Interviewer: The target is the putative Se/S carrier protein-like domain-containing protein from Oscillospiraceae.

Target sequence: MVNYYVALESRTHAFLLERRMKNEGIECEISFLPREVMNDLCNMGIKFNESVFPEAIDLLRRCGLPGCSLYKEIVTPDGYIYSEVQI

Starting binder: RNYRDYPPAERKRAMLEDARRHAGDSPVSERDAERLVDAVVGAGNAFRRAFDSAMDVIDRVPDAAARGFLEVLLSFLLDRFFDPEDLLDLLR

The predicted pose of the binder on its target:
């Protein structure tokens, strides 16, 4: 299972992104960010599954929210690895 | 200095004053700013309800520039109304 996290500048931006994604039928959820991807600004973001990645990345490129960062969560035998994905 | 630190009777007035200062030269009407404040105040301690009610107000505003500014104003208001504990139920 491969999941992605979007890190954001504020809690309200997480809710705005969630609303925009759901309005376009893109499954997602608001979630606390893993420490590896968390910034000093906000500990909340958006989690989505790879199954909606094409739709999600397209929306992120259009949506104009400042300070968005996207991370891929990779499951390993020893835990999780996070890799930034260029938006 | 959260809005909850104000006596209940004064919270709306304080929020409206801050909204007017934040709005400055923006395209947001005083009536739309008041409707936004009412939506947040009316939701009590339920962040999701406050956000959803506020977005219903914003979505009805026809001018795109005004809607954008209202989203910025909403972020300002919510940051000053809710603390992290108010979000616990949303993340379970």

Designer: All structures and binding outcomes here are computed predictions, not measurements.

Interviewer: Is the first candidate, D52N+D83Y+L87T, a gain, a loss or neutral for binding?

Designer: A predicted gain, and it becomes the running best. Binder D83 only grazes target R11, whereas Y83 makes a backbone hydrogen bond to it. T87 keeps the leucine's contacts with target R11 and M44. N52 stays marginal to target R19, which loses its salt bridge with binder D56. No single mutation can take the credit.

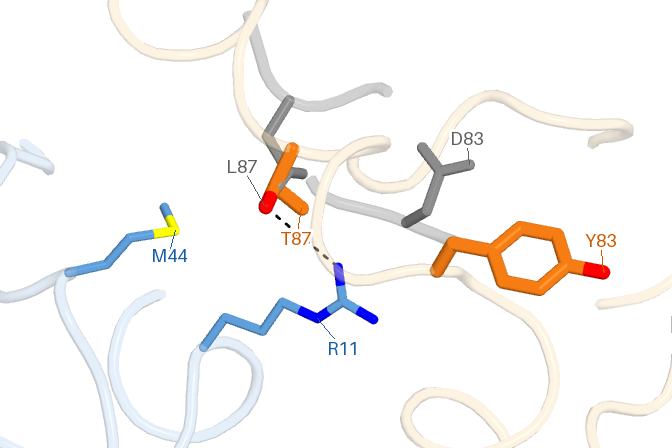
L87T and D83Y near target R11 and M44, with old side chains gray, new ones orange and target residues blue. Throughout, dashed lines are the polar contacts of just the one model drawn; the text follows the consensus of the predictions, so the two can differ.

Interviewer: Is Y83W worth making?

Designer: Not for binding; no change is expected, so Y83 stays. Both residues make the backbone hydrogen bond to target R11, which suggests the larger ring adds little.

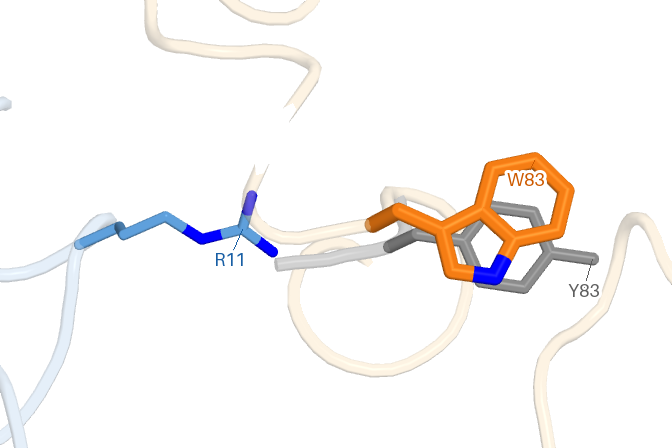
Y83W beside target R11.

Interviewer: Does L78T bind worse than the running best?

Designer: No, it is predicted to be about equivalent. Threonine replaces leucine's packing against target T12 with a hydrogen bond, and binder L74 now touches T12 too. The exchange seems to break even, and L78 stays.

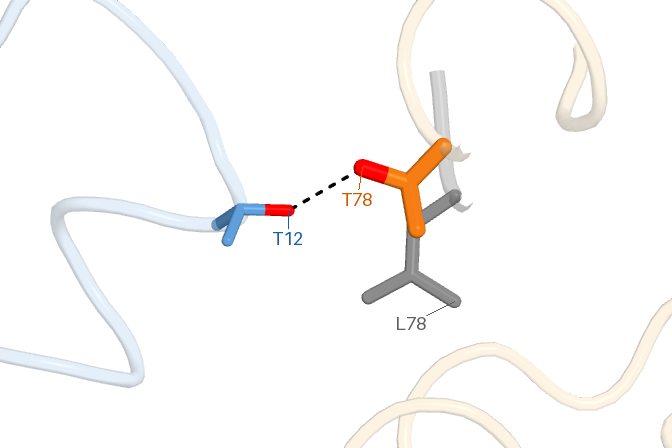
L78T beside target T12.

Interviewer: Does binding survive F47Y+L78V+L91M intact?

Designer: No, predicted binding weakens sharply, with no reliable placement on the target. In the running best, F47 lies against target R11 and F15, L78 against T12, and L91 against I30, S31, F32 and M44. Any of these contacts could be disturbed.

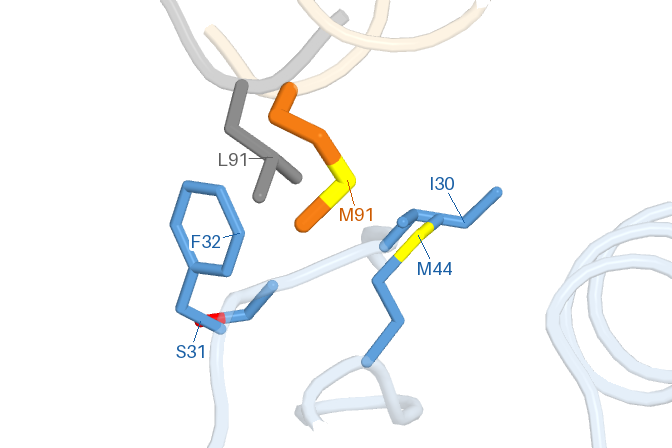
L91M with target I30, S31, F32 and M44.

Interviewer: How would you label R48F+M55Y+L91M?

Designer: A large predicted loss, with no trustworthy pose. Binder R48 rests on target F15 and pairs with E18, a salt bridge phenylalanine cannot make. Tyrosine may also be too bulky where M55 meets target L16 and R19. L91M appears in both of these losses, but never alone.

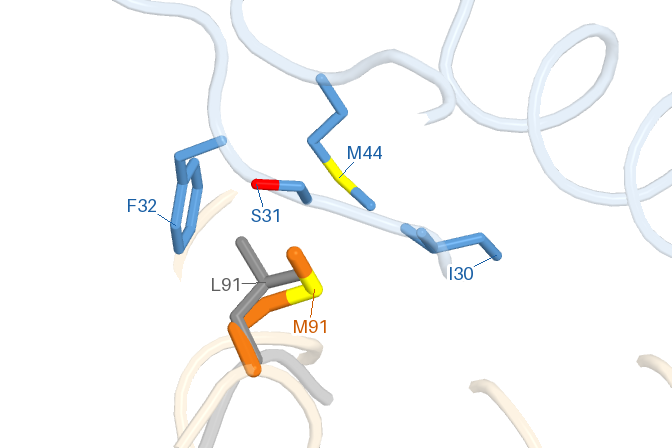
L91M among target I30, S31, F32 and M44.

Interviewer: What about F47W by itself? Worth it?

Designer: Probably not; binding is predicted to fall, and the pose becomes uncertain. Binder F47 fits against target R11 and F15, and I infer that the space suits a phenyl ring better than a larger indole.

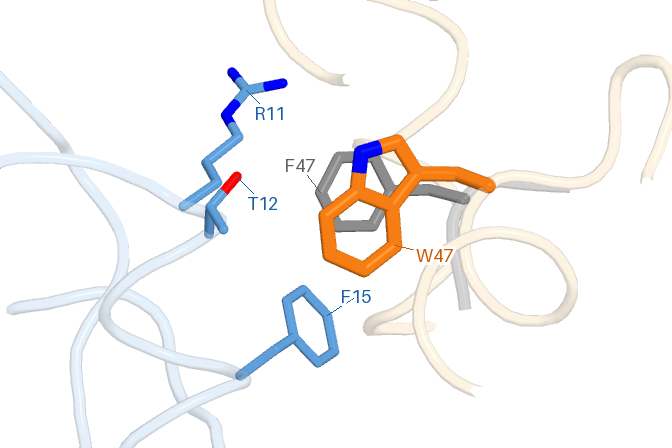
F47W with target R11, T12 and F15.

Interviewer: Is E71I+L88V+L90D a worse binder than the running best?

Designer: No, it is predicted to be better, and all three carry forward. I71 gives up the glutamate's salt bridge to target R20 and only brushes L16 and R20. V88 still touches target F32, D90 still touches F15, and binder D56 regains its bridge to R19. These contacts don't clearly explain the gain.

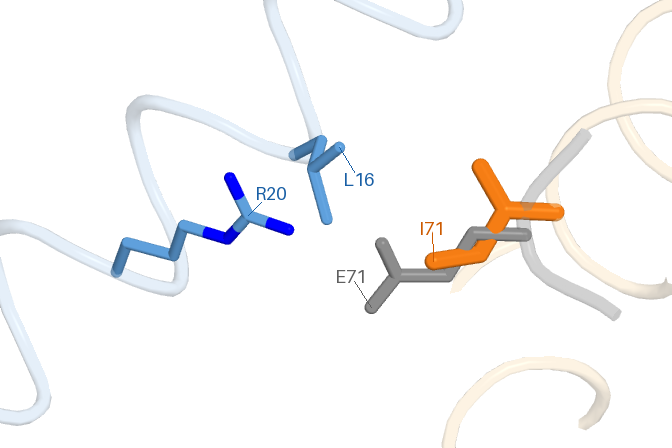
E71I near target L16 and R20.

Interviewer: Does binding hold up under F51Y+S75P+L78F?

Designer: No, it is predicted to drop steeply, leaving no dependable pose. Binder F51 nestles among target T12, F15, L16 and R19, where an added hydroxyl may fit poorly. Proline could distort the fourth helix where S75 meets T12, and F78 adds bulk nearby. Their effects can't be separated.

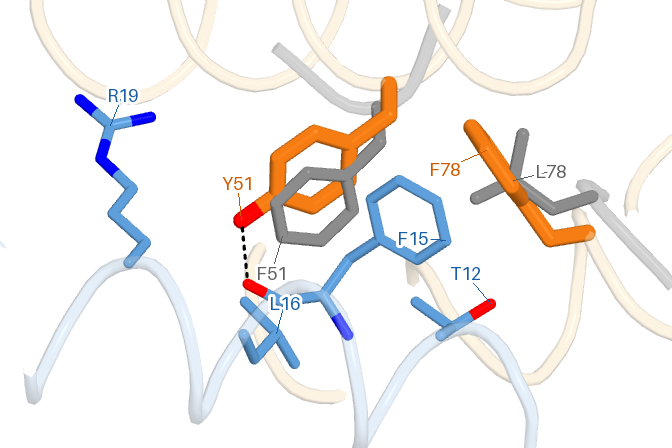
F51Y and L78F with target T12, F15, L16 and R19.

Interviewer: Gain, loss or neutral for F47E+R48K+F51V?

Designer: A heavy predicted loss, and the binder has no convincing placement. All three original residues touch target F15. Lysine keeps the charge that pairs with target E18, so removing both aromatic rings is the likelier cause.

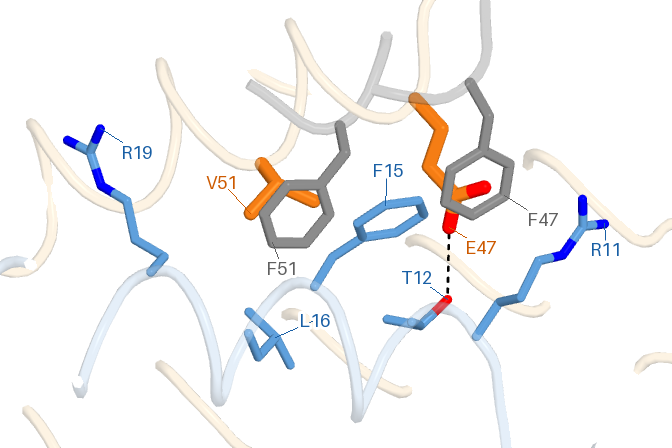
F51V and F47E with target R11, T12, F15, L16 and R19.

Interviewer: Would D59A+I71V+P84A be worthwhile?

Designer: Probably not; weaker binding is expected. Alanine removes binder D59's salt bridge to target R19, and binder F51 loses contact with T12. V71 does settle against target L16, while position 84 remains peripheral to R11. I suspect the missing bridge, though it isn't isolated here.

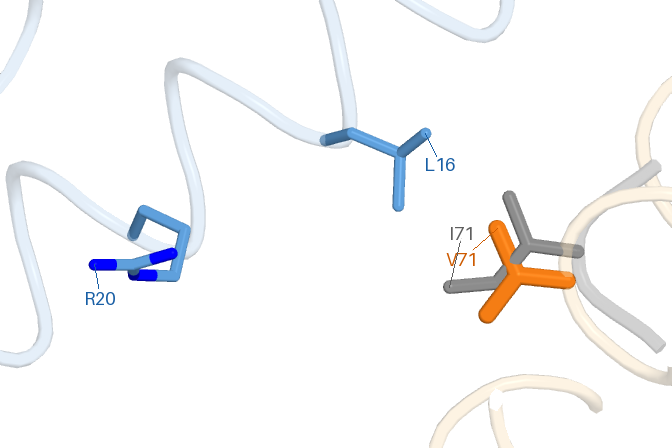
I71V near target L16 and R20.

Interviewer: Is L78K worse than the running best?

Designer: Yes, far worse in the prediction, with no credible pose. Binder L78 only skims target R11 and T12, so lost packing seems an insufficient explanation. Since neutral threonine is tolerated, placing a positive charge near R11 may be the trouble.

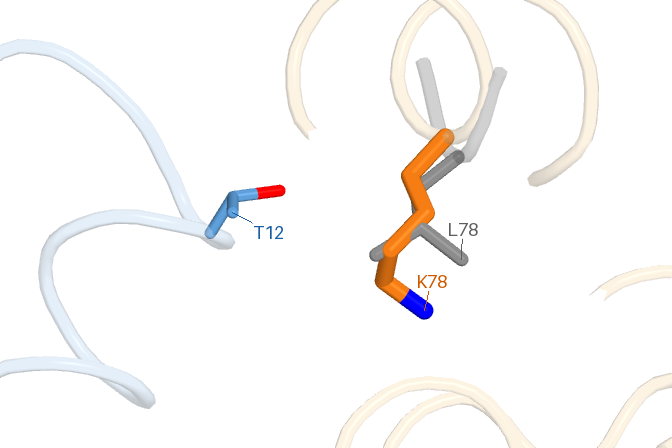
L78K beside target T12.

Interviewer: Does binding come through D59R intact?

Designer: No, it weakens in the prediction. The salt bridge to target R19 gives way to two positive charges close together, and binder F51 again loses T12. Along with the candidate containing D59A, this argues for an acid here.

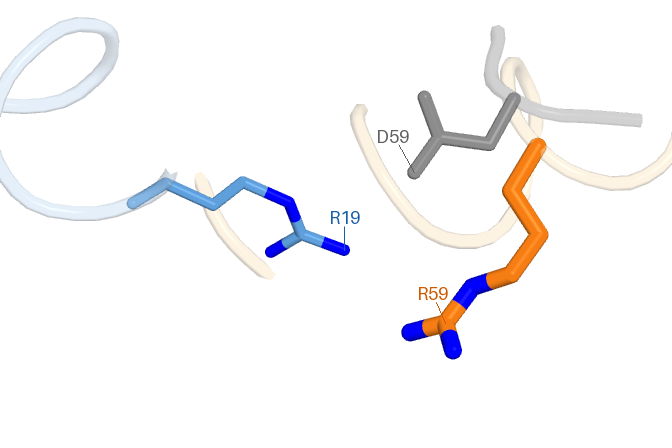
D59R beside target R19.

Interviewer: Which label fits L91A?

Designer: A predicted gain, making it the running best. Binder L91 touches target I30, F32 and M44, while alanine touches I30, S31 and F32. Binder R92 now packs and forms a salt bridge with target E29, and makes a backbone-to-backbone hydrogen bond with I30. The smaller side chain probably lets the tail lie closer to that strand.

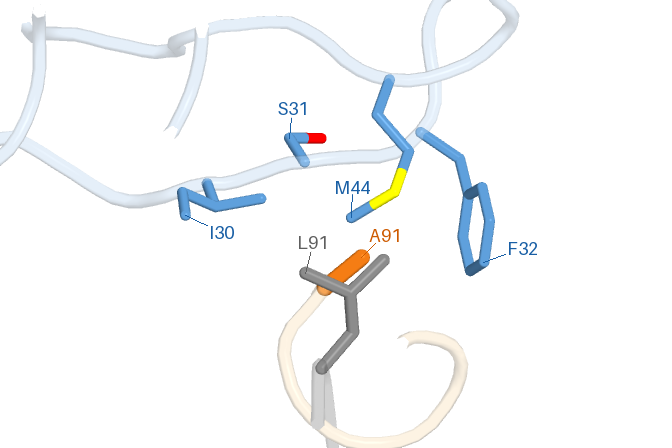
L91A with target I30, S31, F32 and M44.

Interviewer: Is F51H+P84L+T87V worth a try?

Designer: Probably not; a large fall in binding is predicted, with the pose unresolved. Histidine brings polarity into F51's largely hydrophobic site. Valine lacks the hydroxyl with which T87 can hydrogen-bond to target R11, and replacing P84 might shift its backbone bond to R11. Any of these could contribute.

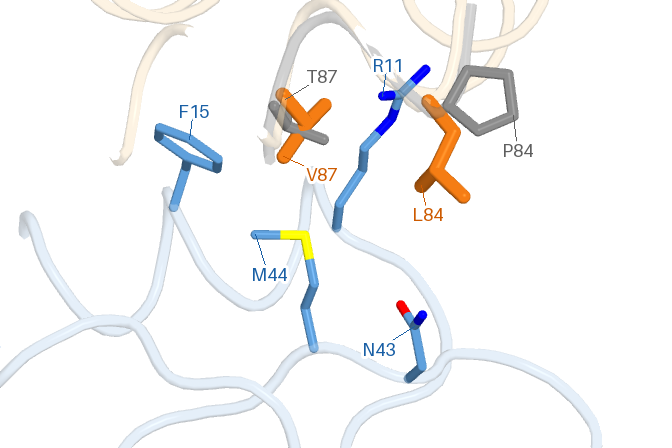
P84L and T87V laid onto the earlier design's pose, with target R11, F15, N43 and M44.

Interviewer: Does F51P+D59A+A91S bind less well than the running best?

Designer: Yes, much less well by prediction, and no reliable pose emerges. Proline removes F51's ring and may kink the third helix. Alanine forfeits the bridge to target R19, and serine adds polarity beside target I30 and F32. The blame can't be divided.

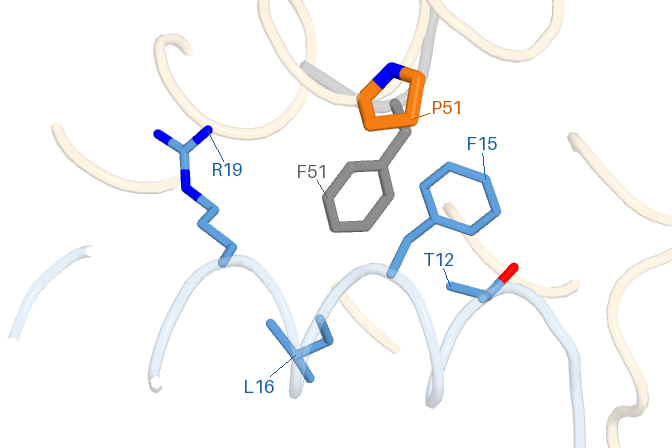
F51P laid onto the earlier design's pose, with target T12, F15, L16 and R19.

Interviewer: Does binding survive L78Q?

Designer: Yes, and it is predicted to improve, so this becomes the running best. Glutamine hydrogen-bonds to target T12, which leucine only grazes. Binder F47 and L74 also gain contact with T12, and S75 bonds to target S10, though D56 loses its bridge to R19. Threonine bonds to T12 without a gain in an earlier background, so glutamine's reach or the surrounding adjustments may matter.

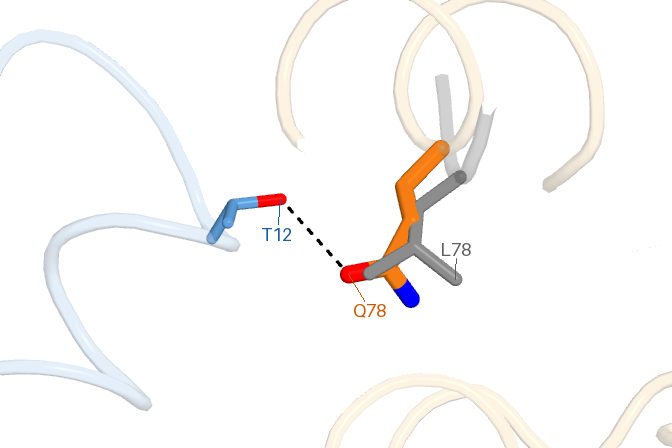
L78Q beside target T12.

Interviewer: How do you classify H22R+A33R+N45R?

Designer: A large predicted loss, without a settled pose. None of these binder positions has lasting contact with the target, so contacts don't explain it. The arginines might disturb the binder's fold or add unwelcome charge against an arginine-rich surface.

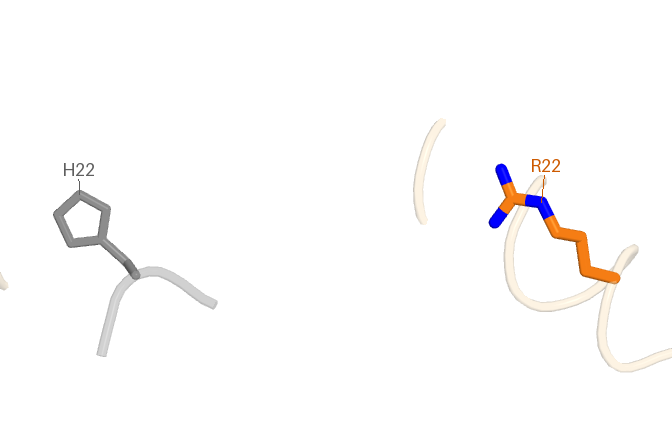
H22R laid onto the earlier design's pose, with no target residue close enough to draw.

Interviewer: Is there a case for D56Q+L74A+F82L?

Designer: Probably not; predicted binding falls a long way, and the placement is unreliable. Binder D56 hardly reaches target R19, but L74 rests on T12 and F82 makes a backbone hydrogen bond to R11. Shrinking those two may loosen the binder's local packing, though neither is changed alone.

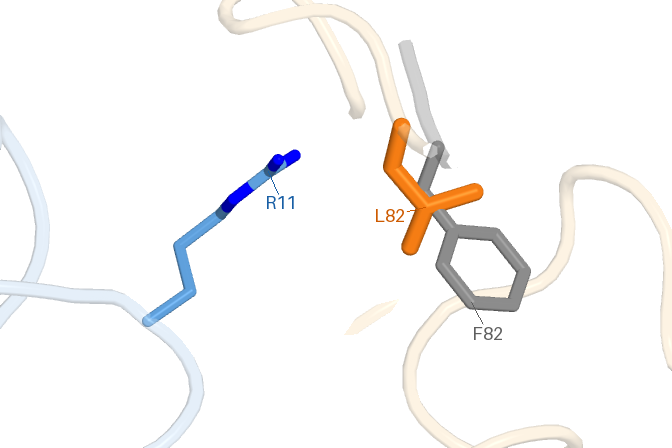
F82L beside target R11.

Interviewer: Which design is best overall?

Designer: The L78Q candidate, which carries D52N+E71I+L78Q+D83Y+L87T+L88V+L90D+L91A. Its modelled interface is confident, and it is predicted to bind far better than the start.

Final binder: RNYRDYPPAERKRAMLEDARRHAGDSPVSERDAERLVDAVVGAGNAFRRAFNSAMDVIDRVPDAAARGFLIVLLSFLQDRFFYPEDTVDDAR

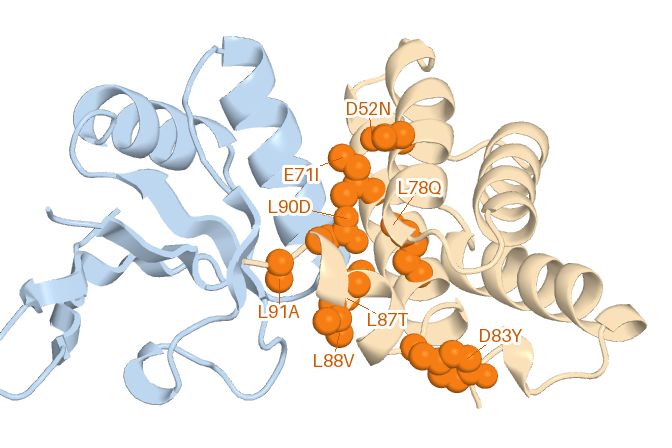
The whole final complex, with the target pale blue, the binder pale orange and side chains that differ from the start as orange spheres.

Interviewer: What does this target want from a binder?

Designer: The predictions favor phenylalanines at binder 47 and 51 against the target helix around T12, F15 and L16, with M55, I71 and L74 adding hydrophobic contact. Complementary charges flank them: binder R48 with target E18, and binder D59 with target R19.

They also favor hydrogen bonds from binder S75 to target S10, from neutral Q78 to T12, and from T87 to R11, which makes backbone bonds with binder F82 and Y83 too. A small alanine at 91 appears to let R92 reach target E29 and I30.

They disfavor tryptophan at 47 and positive charge at 59 or 78. Replacing F51, putting proline in the contacting helices and adding several arginines away from the interface also look risky, though that evidence comes only from combined mutations.